Researcher: The target is 6-carboxy-5,6,7,8-tetrahydropterin synthase from Bacillota, with this sequence: MVAQNPLRYRALPVSVVKQFTFDAAHRLEAYEGKCAQLHGHTYRLEVEIKGHPDPRGLVIDFNEIKALVERVVLERFDHRYLNDEVPFNTTAENLVVFLYEELAKALRQTPQATDVNLERVRLWETPTSYAEVQREDIIRRETE

The starting minibinder is: NVTEEEVEDLERRIAGLDPNLRLLARILRKAWRRDRARGDEARLRSVRRLYREIRRLFEELER

Here is the predicted structure of the unmutated complex.
């Protein structure tokens, strides 16, 4: 049997990206002075997954990314008081590292996600301010 | 546990004054409705803590 048009155009690594929002409340701990007041944010979460397209021409289905983030992140953080959801100070830096680790773990457990990696997670605390974690920084930590 | 009347009273008192307090109140209401419907007692205790923190902040602004 001869296929006229390939389902996969090229076998080059490609990133796919999906963004999410969630509303959450927090206050920073161990902060001196009046600046440690309770705040709400509409966070924006960006998830980048990189790999080679599978035989269908997909790195990963965007709906699989959605299901992953809904289960791992939104169920725990959306419309929540973050100080009660995690056992650390809820800075954007701490949150984004936690989210990377949880999403990477969940991605590794996803049967349809072969030959892909969590490349980057970015978390906006405001429309103009974000923290991010990249896979290469995690790999460097693991190799010491 | 936070009552429905407490949540509604808080939203009324801060509506139209401070956008961030309004966001906090909406977070509280959605969390409360969701966790009450699910019977999630640990999360309902967290909702009560959030309610107290929002009340404290609102009362500071009224002074």
């Amino acid at each position: 049997m001869v296929a006229q048009n390939p389902l996969r155009y090229r076998a080059l690594p490609v990133s796919v990206v999906k963004q999410f929002t969630f509303d959450a409340a927090h206050r920073l701990e161990a902060y001196e002075g009046k600046c440690a007041q309770l705040h709400g944010h509409t966070y924006r979460l960006e998830v980048e997954i990189k790999g080679h397209p599978d035989p269908r021409g997909l790195v990963i289905d965007f709906n699989e990314i959605k299901a992953l983030v809904e289960r791992v992140v939104l169920e725990r953080f959306d419309h929540r008081y973050l100080n009660d959801e995690v056992p650390f100070n809820t800075t954007a830096e701490n949150l984004v590292v936690f989210l990377y680790e949880e999403l990477a773990k969940a991605l590794r457990q996803t049967p349809q996600a072969t030959d892909v990696n969590l490349e980057r997670v970015r978390l906006w605390e405001t429309p103009t301010s974000y923290a991010e974690v990249q896979r290469e920084d995690i790999i460097r930590r693991e190799t010491e | 546990n936070v009552t429905e009347e407490e949540v509604e009273d808080l939203e009324r008192r801060i509506a139209g004054l401070d956008p961030n307090l309004r966001l906090l109140a909406r977070i509280l209401r959605k969390a409360w409705r969701r966790d009450r419907a699910r019977g999630d007692e640990a999360r309902l205790r967290s909702v009560r803590r959030l309610y107290r923190e929002i009340r404290r902040l609102f009362e500071e602004l009224e002074r």

Modeller: Every structure and outcome here is computed, and none rests on measurement.

Researcher: Does the variant with R43H, S46P and L50R improve binding?

Modeller: No, a large regression is predicted. The binder's His43 loses arginine's salt bridge to target Glu85, and Pro46 loses serine's hydrogen bond to target Asp84. Arg50 pairs with that aspartate but brings positive charge near target Arg27. Binder Arg38 also parts from target Glu75. Proline may distort the third helix, though no change can be blamed alone.

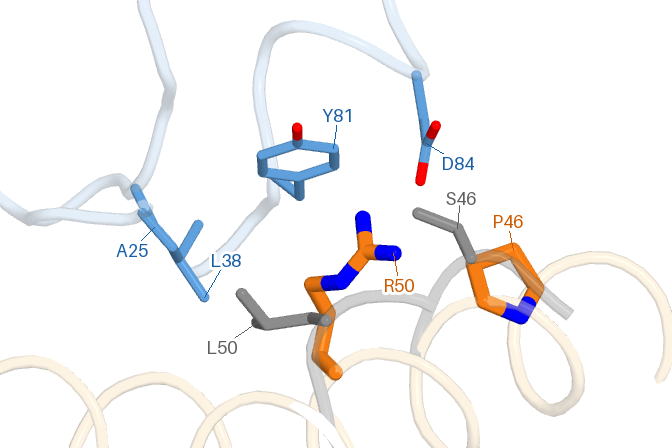
L50R and S46P are shown with old side chains gray, new ones orange, and target Ala25, Leu38, Tyr81 and Asp84 blue. Here and below, any dashes link polar atoms that lie close in one sampled model; the description keeps to bonds found in a majority of the models.

Researcher: After L17H, does the binder attach better than before?

Modeller: Yes, it is predicted to attach better, and this variant becomes the parent. Neither leucine nor histidine at this loop position steadily touches the target, so the contacts don't explain the gain.

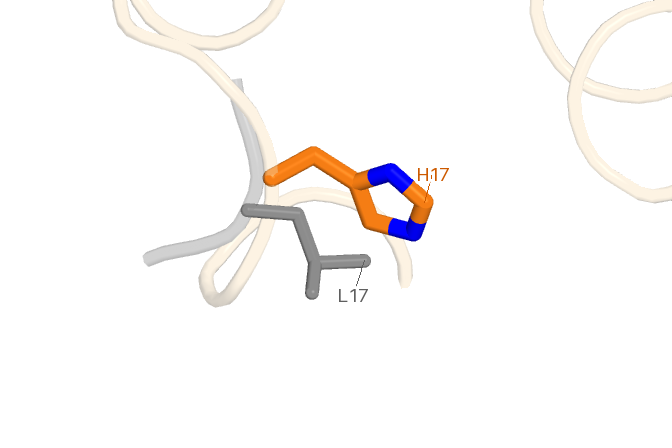
L17H is shown, with no target residue close enough to draw.

Researcher: Would P19A, A31G and R56A make binding weaker than the parent's, or stronger?

Modeller: Weaker, by prediction. Binder positions 19 and 56 have no steady target contact before or after. Ala31 grazes target His79 and Arg80, while glycine grazes only the histidine. Glycine's flexibility may loosen the second helix, but its effect isn't isolated.

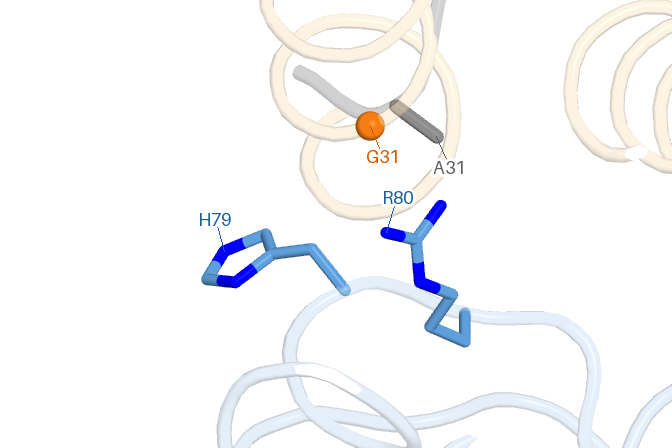
A31G is shown beside target His79 and Arg80.

Researcher: How do I27T, R43W and E53D affect the binder?

Modeller: The variant is expected to match the parent. Binder Ile27 rests against target Asp23, Ala24, Ala25 and His79, and the smaller threonine keeps only the histidine. The new Trp43 hydrogen-bonds to target Glu85 in place of a salt bridge, and Asp53 to target Tyr81. Gains may offset losses; the parent stays.

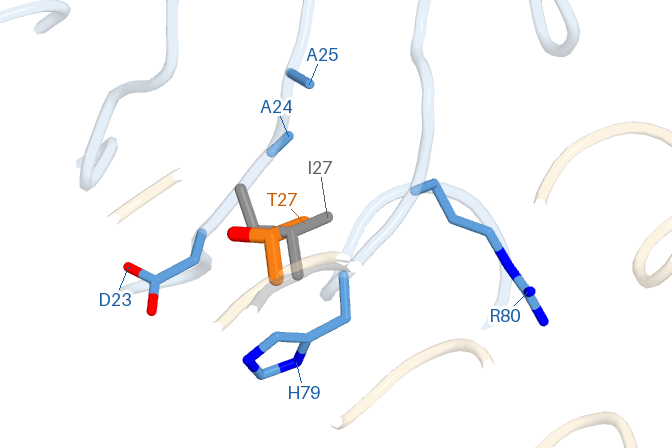
I27T is shown with target Asp23, Ala24, Ala25, His79 and Arg80.

Researcher: Would swapping the parent for the L23Q, L24V and D35T variant improve our hit?

Modeller: No, it is a large predicted setback. The binder's Gln23 trades contact with target Asp23 for a hydrogen bond to target Thr42, and the shorter Val24 no longer reaches target Ala25. Thr35 gives up the salt bridge to target Arg80, and binder Arg38 loses target Glu75. Poorer packing and charge pairing may both contribute.

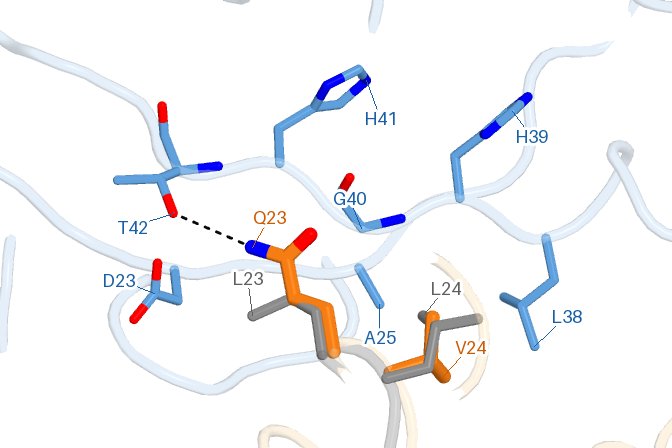
L23Q and L24V are shown with target Asp23, Ala25 and Leu38 through Thr42.

Researcher: Is the variant with R26A, R49K and L50Q an improvement?

Modeller: No, it is modelled as a regression. Binder position 26 only brushes target His79 either way. Lys49 fails to keep arginine's salt bridge to target Asp84. Gln50 stays against target Tyr81, but both it and binder Ile54 lose target Leu38, suggesting that a polar side chain suits this hydrophobic patch poorly.

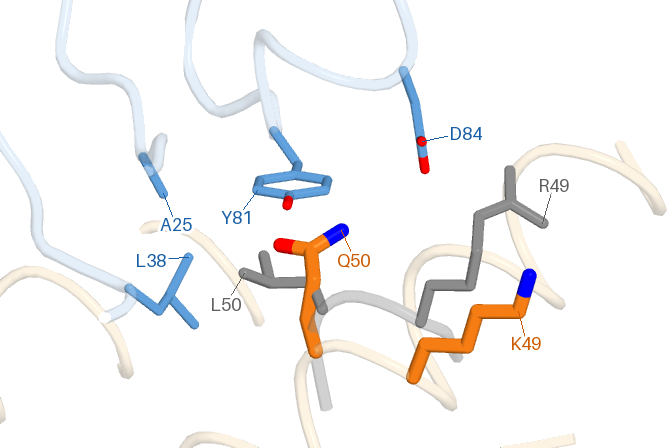
L50Q and R49K are shown with target Ala25, Leu38, Tyr81 and Asp84.

Researcher: Does the binder attach better after E53D alone?

Modeller: No, predicted binding is about as before. Glutamate and the shorter aspartate carry the same charge, and both only skim target Arg27, Leu38 and Tyr81.

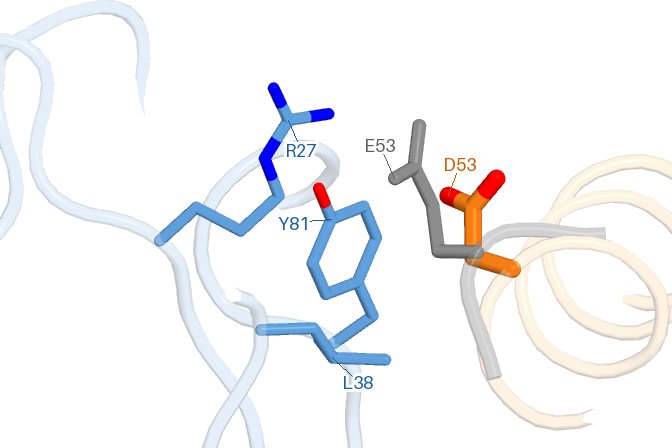
E53D is shown with target Arg27, Leu38 and Tyr81.

Researcher: Would the A42V variant bind more weakly or more strongly?

Modeller: Probably neither; the predictions are roughly equal. This position on the binder's third helix makes no lasting target contact with either side chain.

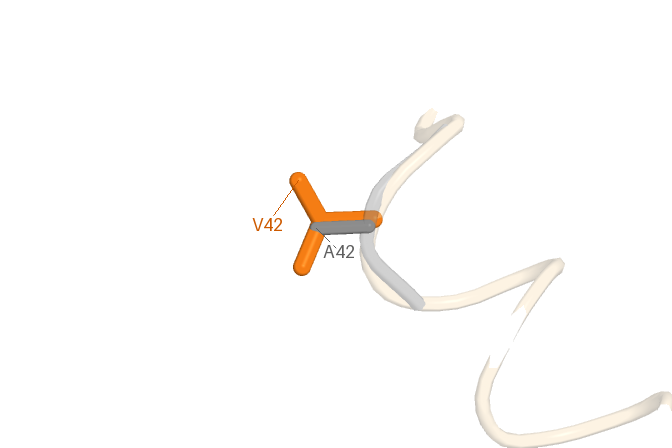
A42V is shown, with no target residue near enough to draw.

Researcher: How does a variant with R49Y, E53D and L57M compare with the parent?

Modeller: It probably matches it in predicted binding. The binder's Tyr49 loses the salt bridge to target Asp84, while its Asp53 gains one to target Arg27, perhaps in compensation. Met57 keeps target Leu38 but loses target Gln37, and binder Ile54 slips off that leucine.

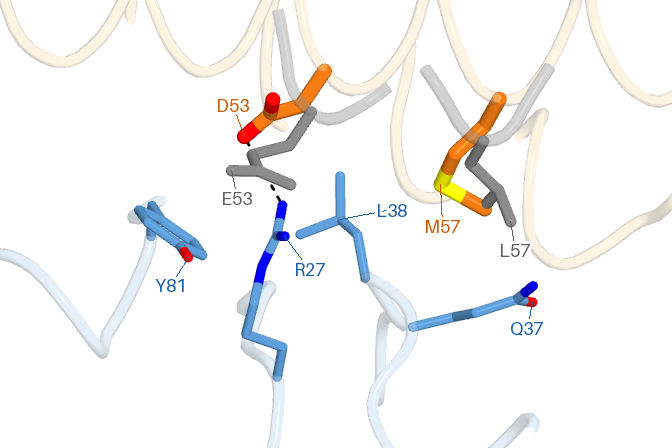
E53D and L57M are shown with target Arg27, Gln37, Leu38 and Tyr81.

Researcher: Would adopting E8R improve our hit?

Modeller: No, it is computed to be a lateral move. The charge reverses on the binder's first helix, where neither residue engages the target steadily.

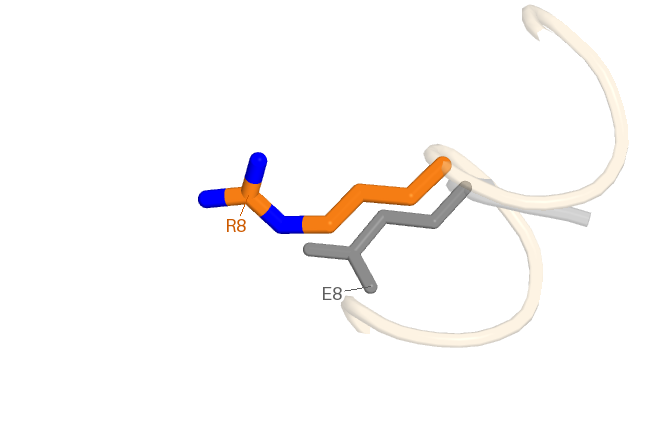
E8R is shown, with no target residue within drawing range.

Researcher: Does I54T improve binding?

Modeller: No, predicted binding is neither better nor worse. Binder Ile54 lies against target Leu38 and threonine hardly reaches it, so that contact seems dispensable by itself.

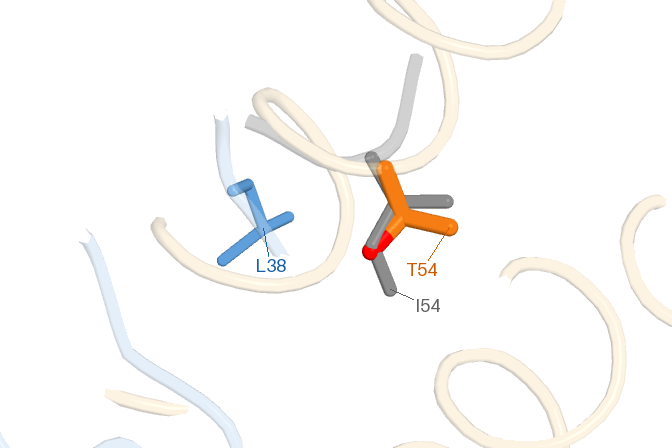
I54T is shown beside target Leu38.

Researcher: After A31S, does the binder attach better?

Modeller: No, it is expected to attach about as before. Serine turns alanine's faint contacts into hydrogen bonds with the target's Arg80 and His79 backbone. These may only repay the cost of taking a hydroxyl out of water.

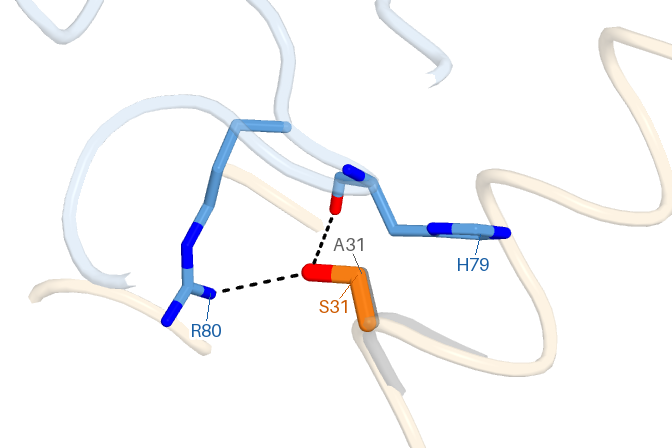
A31S is shown with target His79 and Arg80.

Researcher: Would L50N make binding weaker or stronger?

Modeller: Most likely weaker, according to the prediction. Like glutamine, asparagine keeps target Tyr81 but loses target Leu38. Binder Ile54 also loses that leucine, and binder Leu24 loses target Ala25. As a lone change, this suggests that Leu50's hydrophobic bulk supports the surrounding packing.

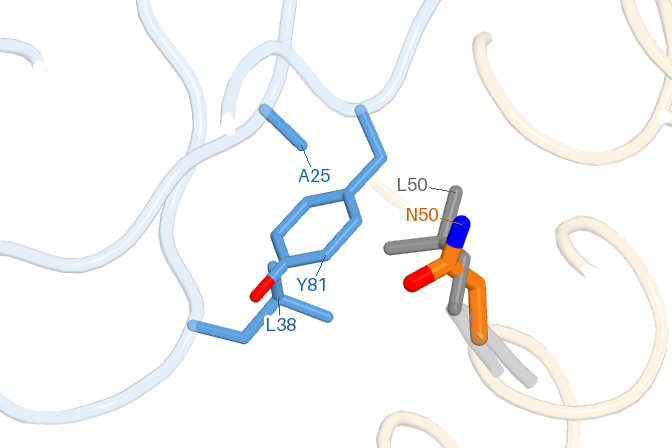
L50N is shown with target Ala25, Leu38 and Tyr81.

Researcher: How do E6R, E53D and F58L together affect the binder?

Modeller: This variant is predicted to outperform the parent, and replaces it. Where binder Glu53 made glancing contacts, Asp53 forms a salt bridge with target Arg27 and nestles against target Tyr81 with a hydrogen bond. Binder Arg49 also settles onto that tyrosine. Positions 6 and 58 have no steady target contact before or after. Since E53D alone is neutral, either companion may help position it, but that is an inference.

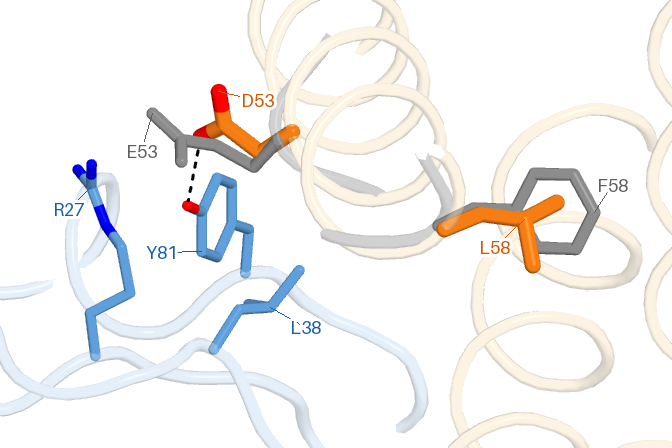
E53D and F58L are shown with target Arg27, Leu38 and Tyr81.

Researcher: Would switching to a variant with L24F, R34N and L57Y improve our hit?

Modeller: No, a large setback is predicted. The binder's Phe24 trades target Ala25 for Gly40, Asn34 loses arginine's hydrogen bonds to the target backbone at Asp78 and His79, and Tyr57 leaves target Gln37. Binder Asn20 also loses target His39 and Gly40, and binder Arg38 loses target Glu75. The second helix may be seated less well.

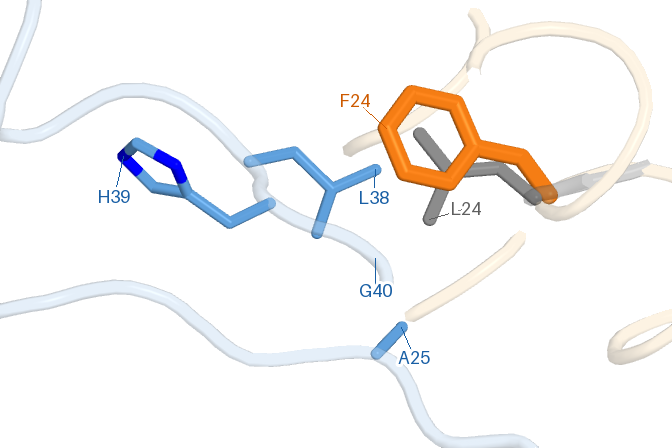
L24F is shown with target Ala25, Leu38, His39 and Gly40.

Researcher: Does N1M represent an improvement?

Modeller: No, modelled binding is neither better nor worse. The binder's first residue has no stable target contact in either form.

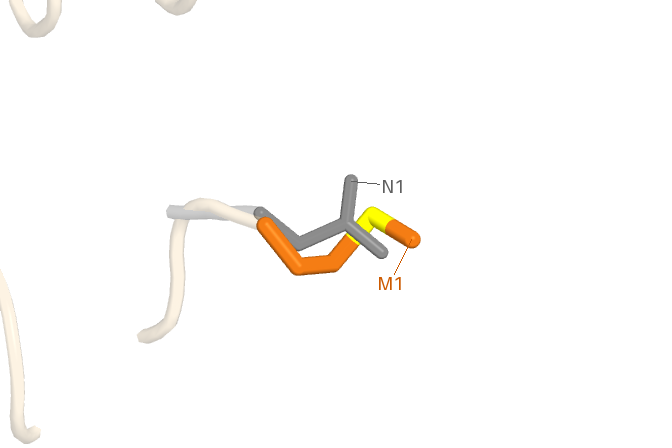
N1M is shown, with no target residue close enough to include.

Researcher: Does the binder attach better after L24F, K30A and R38H?

Modeller: No, it is predicted to attach far less well. The binder's Phe24 and Ala30 keep their predecessors' partners, but His38 loses the salt bridge to target Glu75, and Leu57 leaves target Gln37. Binder Asn20 loses target His39 and Gly40 in both Phe24 variants, so the bulky ring may displace it.

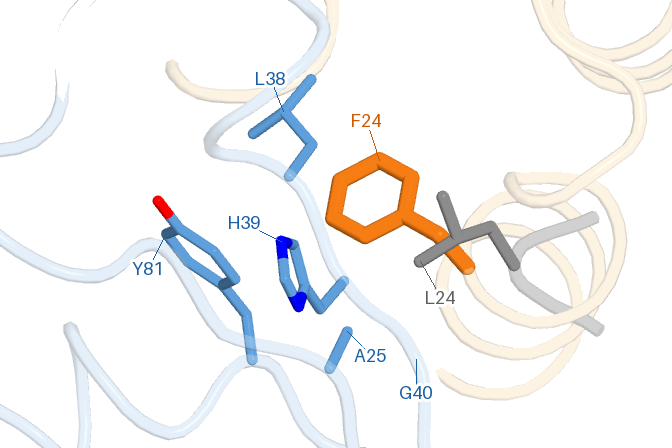
L24F is shown with target Ala25, Leu38, His39, Gly40 and Tyr81.

Researcher: Would I27A, R38Y and L50P give weaker or stronger binding?

Modeller: Far weaker, by prediction. The variant cannot be placed reliably on the target, so its contacts are unknown. It removes the binder's Ile27 and Leu50, both packed against the target, and the Arg38 charge that pairs with target Glu75. Proline may also disrupt the third helix.

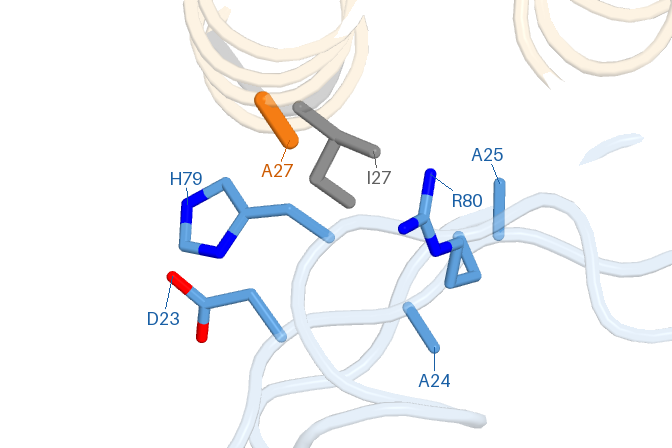
I27A is shown with the variant laid onto the parent's pose, beside target Asp23, Ala24, Ala25, His79 and Arg80.

Researcher: Which design comes out best?

Modeller: The one carrying E6R, L17H, E53D and F58L, which has a confidently modelled interface and is predicted to bind better than the start: NVTEERVEDLERRIAGHDPNLRLLARILRKAWRRDRARGDEARLRSVRRLYRDIRRLLEELER

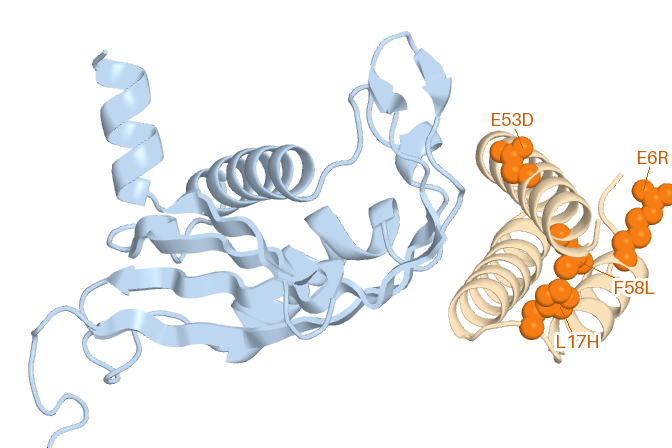
The whole final complex is shown with the target pale blue, the binder pale orange and side chains that differ from the start as orange spheres.

Researcher: What does this target want from a binder?

Modeller: The predictions favor a hydrophobic face on the binder's second and third helices. The clearest case is Leu50, against target Ala25, Leu38 and Tyr81. Binder Leu23, Leu24 and Ile27 extend that face over the target's Asp23 to Ala25 and Leu38 to His41 stretches, though they are only ever changed alongside other positions.

Around it, they favor complementary polar groups. Binder Asn20 and Arg34 hydrogen-bond to the target backbone, acids at 35 and 53 meet target Arg80 and Arg27, and arginines at 38, 43 and 49 meet target Glu75, Glu85 and Asp84. The Arg38 bridge is missing from every large setback with a reliable structure, although it is never tested alone. Histidine is favored at binder position 17 for reasons the contacts don't reveal.

The predictions argue against polar residues at binder position 50 and, less directly, against resizing Leu24, putting proline or glycine within the contacting helices, or expecting extra hydrogen bonds alone to help.